Side-chain swaps in a minibinder against a DUF4178 domain-containing protein

A tryptophan on one of the target's strands is the landmark of this site. With a leucine and a second tryptophan in a loop, it forms a hydrophobic patch on a surface rich in aspartate and glutamate. The target is a DUF4178 domain-containing protein from Bacteroidota, possibly a single domain of it, and the binder is a helical minibinder of 75 residues. All structures and binding effects here come from computation, not experiment.

Target sequence: MSTNVHEIKPGRGLGQIKFGMSTAQVKDIIGEPDEVETYAYESEEGELSETWHYDNLELSLSFDEEENWRLVSIALSSPEATIKGQRLIGLNRNDLIKRLETLELGPLNFEDWSSAESPDHKLISADEVEVNFWLDEEELSEIQFGPLFDDEDNIQWPE

Starting binder: MLKELRKKAPILYYLIKRHERRSRVLKKLAKIYKDDKEINKELEEAIENVGEILVDLRKAFRIVKELIKEEKAKQ

In the starting model, helix 1 of the binder rests I11 against that patch, the target's W134, L123 and W113, while basic side chains on helices 1 and 2 pair with target carboxylates. Each candidate makes its swaps in the incumbent, the best binder so far, and they carry forward only if the candidate outranks it.

1. K65T replaces a helix 2 lysine that forms a salt bridge with the target's E66. The variant is predicted to behave as a compromised binder and is set aside. It has no reliable docked structure, so its contacts are unknown. Threonine is short and neutral and cannot make that bridge, but this alone does not establish the cause.

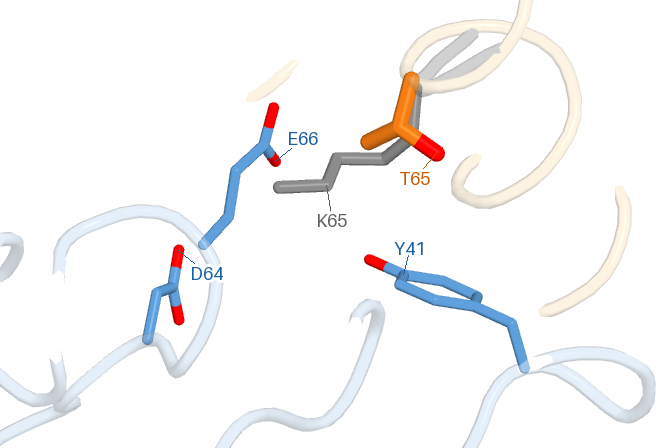
K65T laid onto the earlier pose, with the old side chain gray, the new one orange and target residues Y41, D64 and E66 blue. These views use one predicted model apiece and draw its polar contacts as dashes; the discussion ignores those that don't recur across predictions.

2. K3L+E20L changes helix 1, where K3 has no lasting target contact and E20 sits near the like charge of the target's E37. If the binder takes on both swaps, its engagement will likely be preserved, and the incumbent stays. The binder docks differently, with L20 against the target's E111 and L3 grazing its S77 and E142. The tie therefore says little about relieving repulsion in the original arrangement.

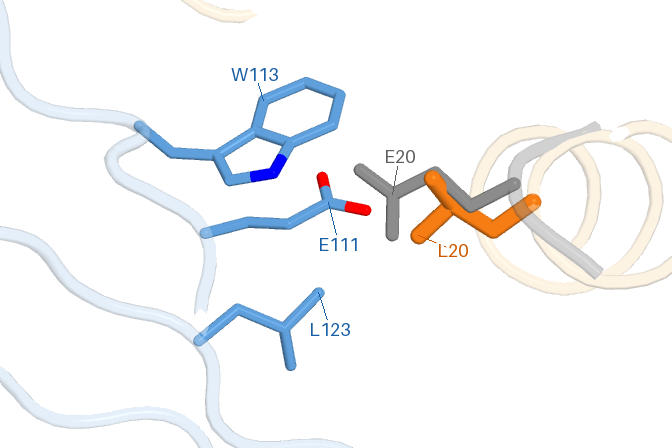
E20L with target residues E111, W113 and L123, the old binder laid onto the new pose.

3. L2I alters a leucine at the start of helix 1 that leans on the target's loop residue D153. Introduced into this binder, the swap is predicted to impair binding, so leucine stays. No trustworthy pose emerges. Isoleucine branches closer to the backbone and may fit less well here, but there are no contacts to confirm it.

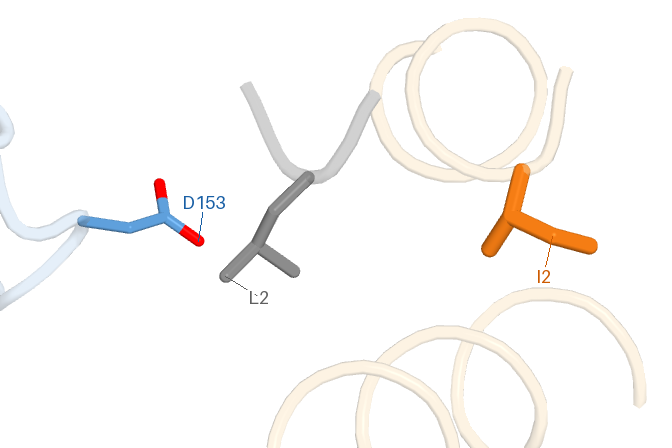
L2I laid onto the earlier pose, beside target residue D153.

4. R6H+R58F replaces an arginine on each helix. R6 lies against the target's F149 and D153, forming a salt bridge with the latter, and R58 rests on the target's Y39. With these swaps, the binder likely ranks alongside the incumbent, which is retained. H6 keeps the same neighbours and hydrogen-bonds to D153, while F58 meets the target's Y39 and Y41. The binder's Y14 also moves from target Q144 to H121. New packing and hydrogen bonds may offset the lost charge.

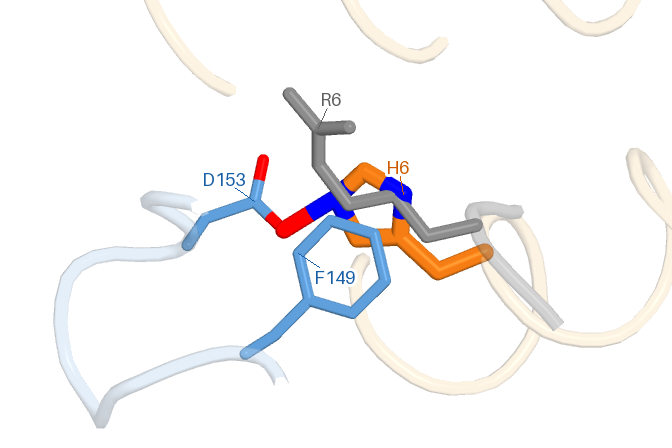
R6H with target residues F149 and D153.

5. N49S shortens a helix 2 asparagine that has no consistent partner on the target. The predicted change in binding is essentially none, and the swap is not kept. Serine only brushes the target's E117. Elsewhere, binder L15 gains packing on target W134, while binder E66 nears the like charge of target E42. Position 49 seems peripheral to the interface.

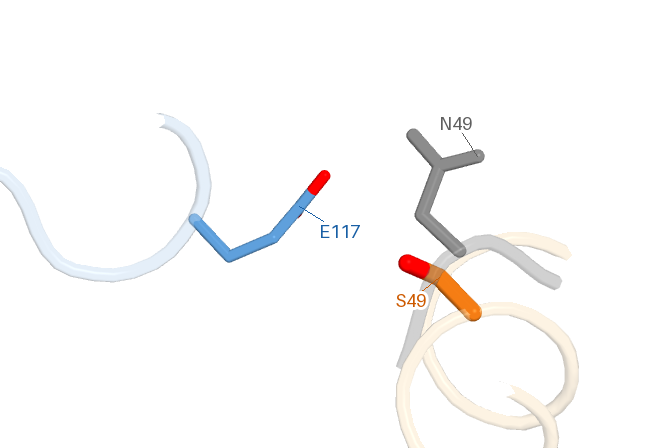
N49S beside target residue E117.

6. K65M puts methionine in place of the helix 2 lysine paired with the target's E66. For predicted binding, the swap is harmful, and the incumbent stands. The complex cannot be modelled with confidence. Methionine keeps much of lysine's reach without its charge, so a long side chain alone appears insufficient.

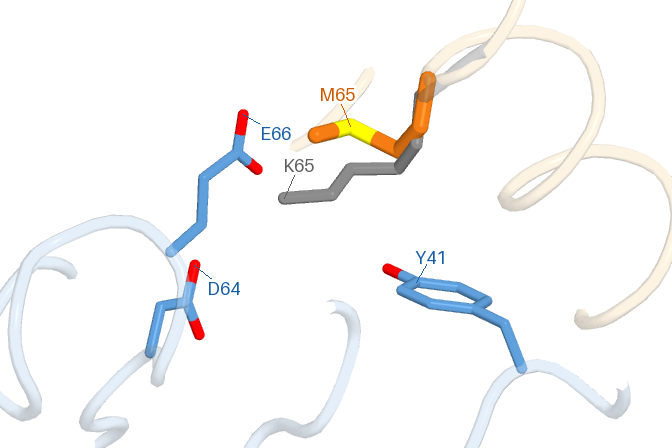
K65M laid onto the earlier pose, with target residues Y41, D64 and E66.

7. R18E+N49I reverses a charge on helix 1 and makes position 49 hydrophobic. R18 lies on the target's H121 and forms salt bridges with its D136 and E142, whereas N49 has no regular contact. The variant behaves as a compromised binder in the prediction and is dropped. Its placement is uncertain. A glutamate facing carboxylates is a plausible cause, although the effect of N49I cannot be separated out.

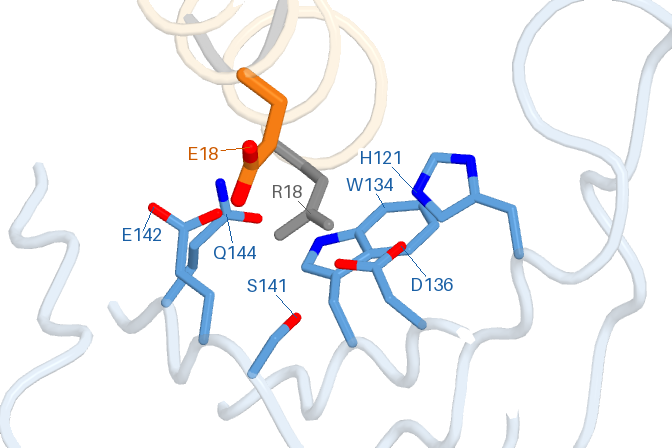
R18E laid onto the earlier pose, with target residues including H121, D136 and E142.

8. Y14T+K65D removes a helix 1 tyrosine resting on the target's Q144 and reverses the charge facing the target's E66. If the binder takes on this pair, its engagement will likely be about the same, though no dependable pose supports the tie. The incumbent remains. Contacts do not explain the result, and it argues against blaming the earlier losses at position 65 simply on a missing salt bridge, since aspartate cannot make that bridge either.

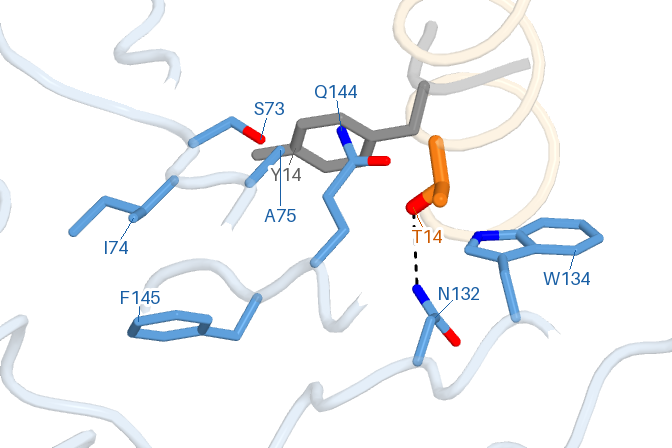
Y14T among target residues including A75, W134 and Q144.

9. R62G strips the side chain from a helix 2 arginine that only skims the target's E42. In this binder, the swap is predicted to improve binding greatly, and the candidate becomes the incumbent. Glycine hardly touches E42 either, but the pose shifts. Binder L15 settles on target W134, and binder K17 and R21 hydrogen-bond to the target's S62 and E58 backbone, respectively. The binder's R6 and K7 give up contacts with target F149, D153 and D127. Removing bulk may let the helices seat better, since glycine's own contact cannot account for the gain.

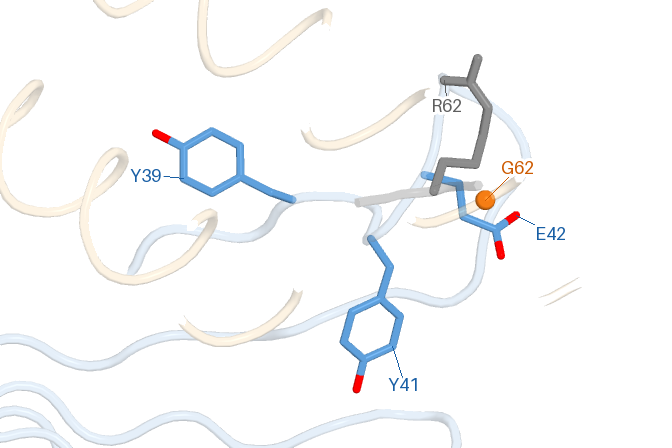
R62G with target residues Y39, Y41 and E42.

10. P10S replaces a helix 1 proline that makes no steady contact with the target. With it, the binder likely ranks far below the incumbent, which is kept. Serine lightly touches the target's E130 and N132. Binder R6 and K7 gain salt bridges to target D153 and D127, and binder R22 leaves target H121. These changes do not explain so large a drop.

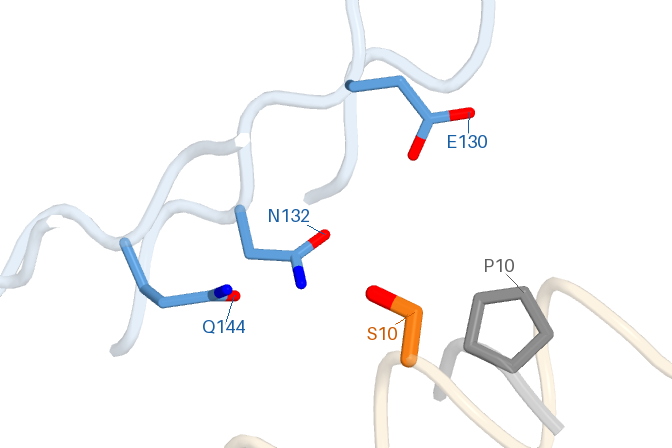
P10S with target residues E130, N132 and Q144.

11. E44Q neutralizes a helix 2 glutamate that lies clear of the target. The computed change in binding is negligible, so the glutamate stays. Glutamine finds no partner either, although binder R6 bridges to target D153 and binder K65 meets target E42. A charge this far from the interface probably matters little, even against an acidic target.

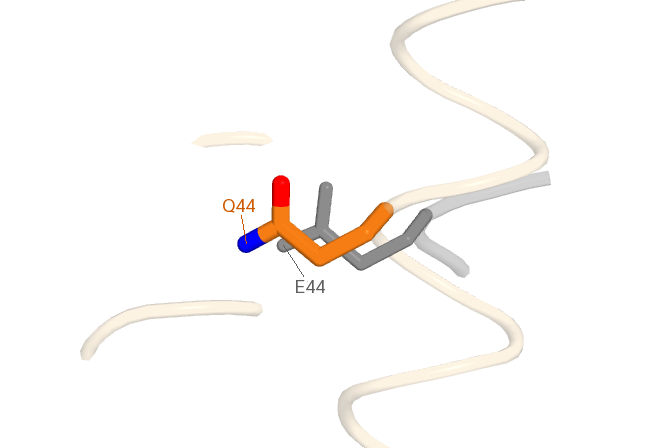
E44Q, with no target residue near enough to draw.

12. I16E places a carboxylate on helix 1, where isoleucine just reaches the target's Y41. For modelled binding, the swap is very harmful, and it is discarded. No reliable pose is available. The charge may be repelled by the acidic surface, or the isoleucine may help hold the binder's own helices together. Either way, a light contact need not mean a free position.

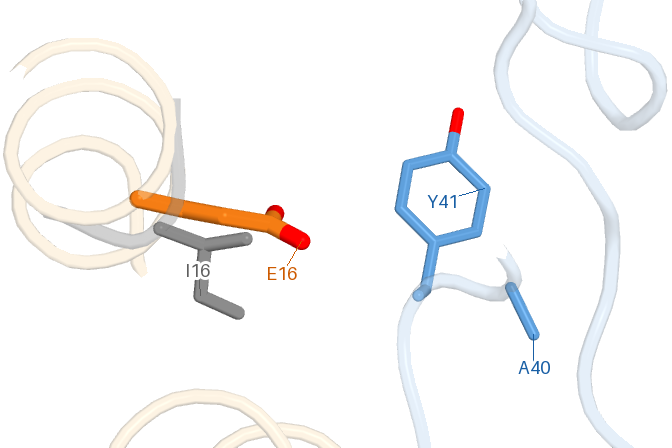
I16E laid onto the earlier pose, with target residues A40 and Y41.

13. P10S+Y13R combines swaps a turn apart on helix 1. P10 has no steady partner, while Y13 in the incumbent lies against the target's Y41, D64 and S73 and hydrogen-bonds to D64. The variant is predicted to behave as an improved binder, and both swaps join R62G in the new incumbent. In a shifted pose, R13 forms a salt bridge with target D64 and a hydrogen bond to target S49. S10 hydrogen-bonds to the target's N132 and, through its backbone, to Q144. This candidate differs from candidate 10 only by Y13R, so arginine makes the difference when serine is present, perhaps by anchoring a pose in which serine finds partners.

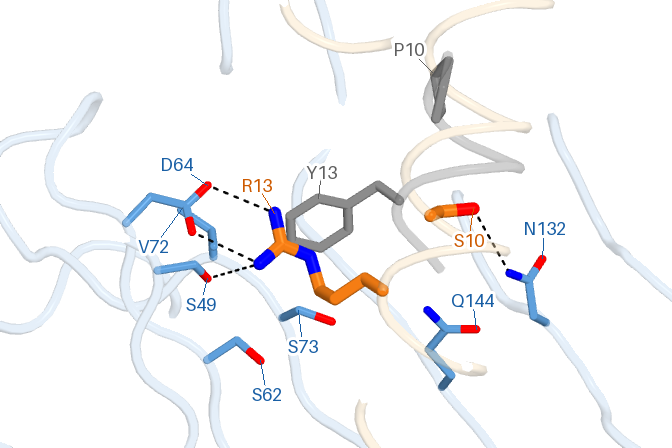
P10S+Y13R with target residues including S49, D64, N132 and Q144.

14. R6K+R13Y exchanges two helix 1 arginines. R6 rests on the target's F149 and pairs with its D153, and R13 engages its S49 and D64. If the binder takes on these swaps, its engagement will likely be severely impaired, so neither is kept. K6 holds D153 but loses F149. Y13 lies on target Y41 and S73, with a hydrogen bond to D64 replacing the salt bridge. The pose shifts, and binder L2 and K7 lose contacts. The combination of S10 and Y13 echoes candidate 10 and may again be responsible, though R6K could contribute.

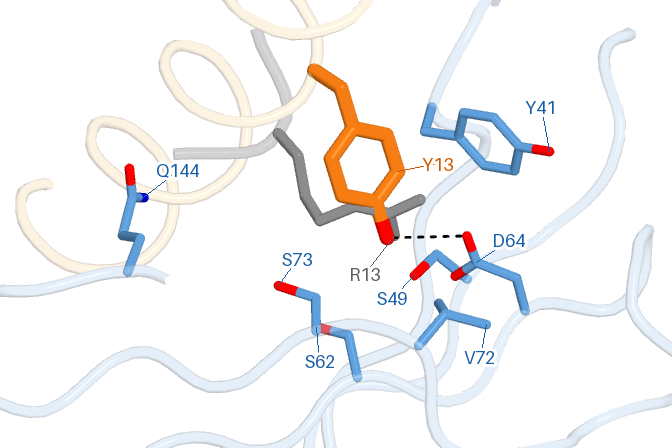
R13Y with target residues including Y41, S49, D64 and S73.

15. R18K+E20K puts two lysines on helix 1. R18 hydrogen-bonds to the target's S118 and H121 and pairs with its D136, while E20 presses against its like-charged E37. Introduced together, the swaps are predicted to impair binding, and the incumbent holds. K18 retains the arginine's partners and K20 still touches E37, while binder K17 loses its packing on target A75. The contacts offer little explanation, but they show that a better charge match on paper does not ensure a better prediction.

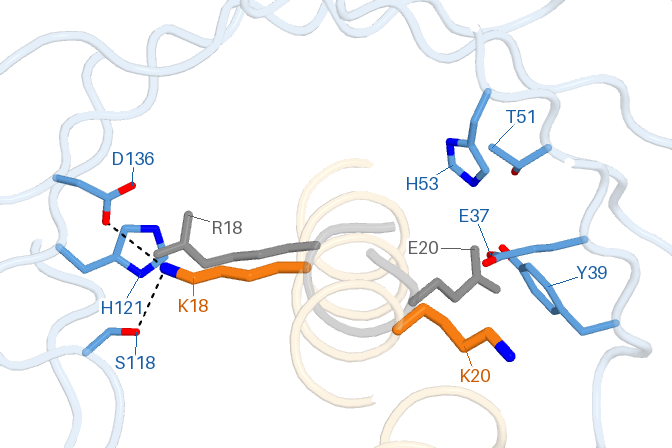
R18K+E20K with target residues including E37, S118, H121 and D136.

16. R24K changes a helix 1 arginine that lies along the target's E35 and forms a salt bridge with it. With this swap, the binder likely ranks far below the incumbent, so arginine stays. The pose shifts, lysine pairs with target E130 instead, and binder K72 loses its hydrogen bond to target N154. Arginine's broad, flat guanidinium group may hold E35 in a geometry that lysine cannot reproduce.

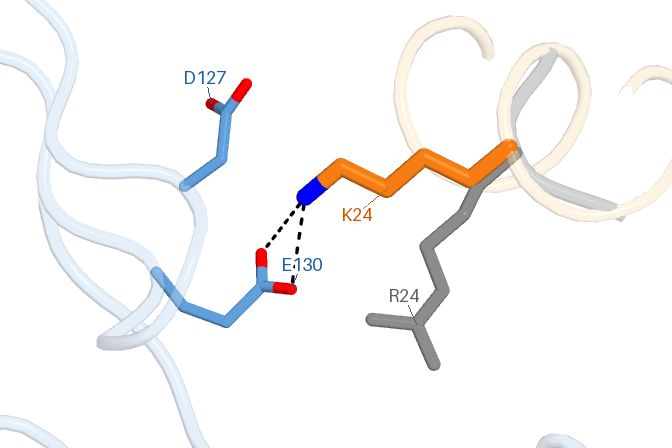
R24K with target residues D127 and E130, the old binder laid onto the new pose.

17. K17V shortens a helix 1 lysine that lies over the target's S60 and A75 and pairs with its E142. The predicted change in binding is an increase, and K17V enters the incumbent. Valine only grazes the target's strand residues T51, H53, S60, S62 and A75. Its neighbours gain, however: binder E20 hydrogen-bonds to T51 and H53, and binder R21 to the A75 backbone, although binder F61 leaves target Y39. A compact, uncharged residue may let the helix settle against the strands.

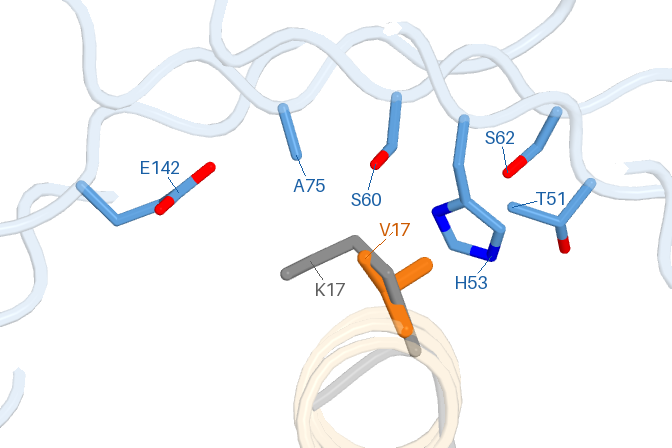
K17V with target residues T51, H53, S60, S62, A75 and E142.

18. V17I adds one carbon to the valine skimming those strands. For predicted binding, the swap is inconsequential, and valine stays. Isoleucine sits more firmly on the target's T51, S60 and A75, but binder E20 loses its hydrogen bond to T51, and binder K7 its packing on target D127. The gains and losses plausibly cancel.

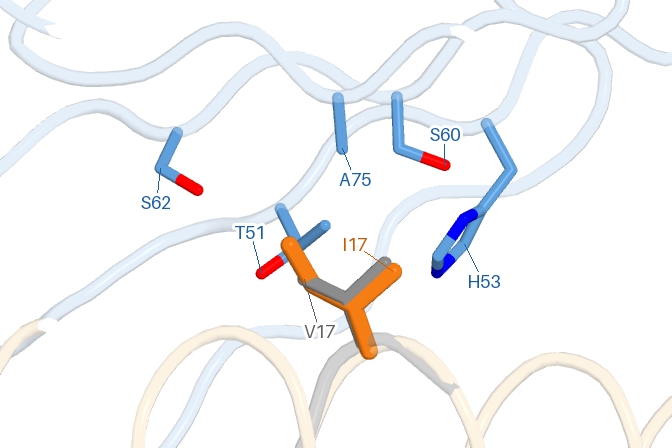
V17I with target residues T51, H53, S60, S62 and A75.

The best design overall is candidate 17, which carries P10S+Y13R+K17V+R62G. It is predicted to bind far better than the start, and its interface is modelled with confidence.

Final binder: MLKELRKKASILRYLIVRHERRSRVLKKLAKIYKDDKEINKELEEAIENVGEILVDLRKAFGIVKELIKEEKAKQ

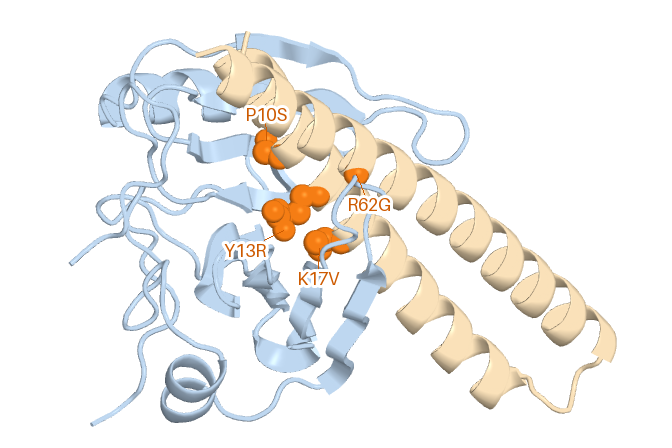
The whole final complex, with the target pale blue, the binder pale orange and side chains that differ from the start as orange spheres.

The predictions favor a binder whose helix 1 carries most of the interface, with a hydrophobic centre flanked by basic residues. In the final model, binder I11, Y14 and L15 cover the patch around the target's W134, L123 and W113, though no candidate tests them singly. Arginine is favored at binder position 13, facing target D64, and at 24, facing target E35 and D55. Binder R6 and R18 pair with target D153 and D136, but the evidence there comes from double swaps, one of which tolerates histidine at 6. Position 17 suits valine or isoleucine, and position 2 prefers leucine to isoleucine. On helix 2, glycine is favored over arginine at 62, and lysine over threonine or methionine at 65, for reasons that remain uncertain.

The predictions disfavor glutamate at binder position 16 and probably at 18, lysine at 24, and serine at 10 alongside tyrosine at 13. Acidic as this target is, they reward the placement of positive charge more than its amount, since both R62G and K17V remove a basic side chain and improve predicted binding.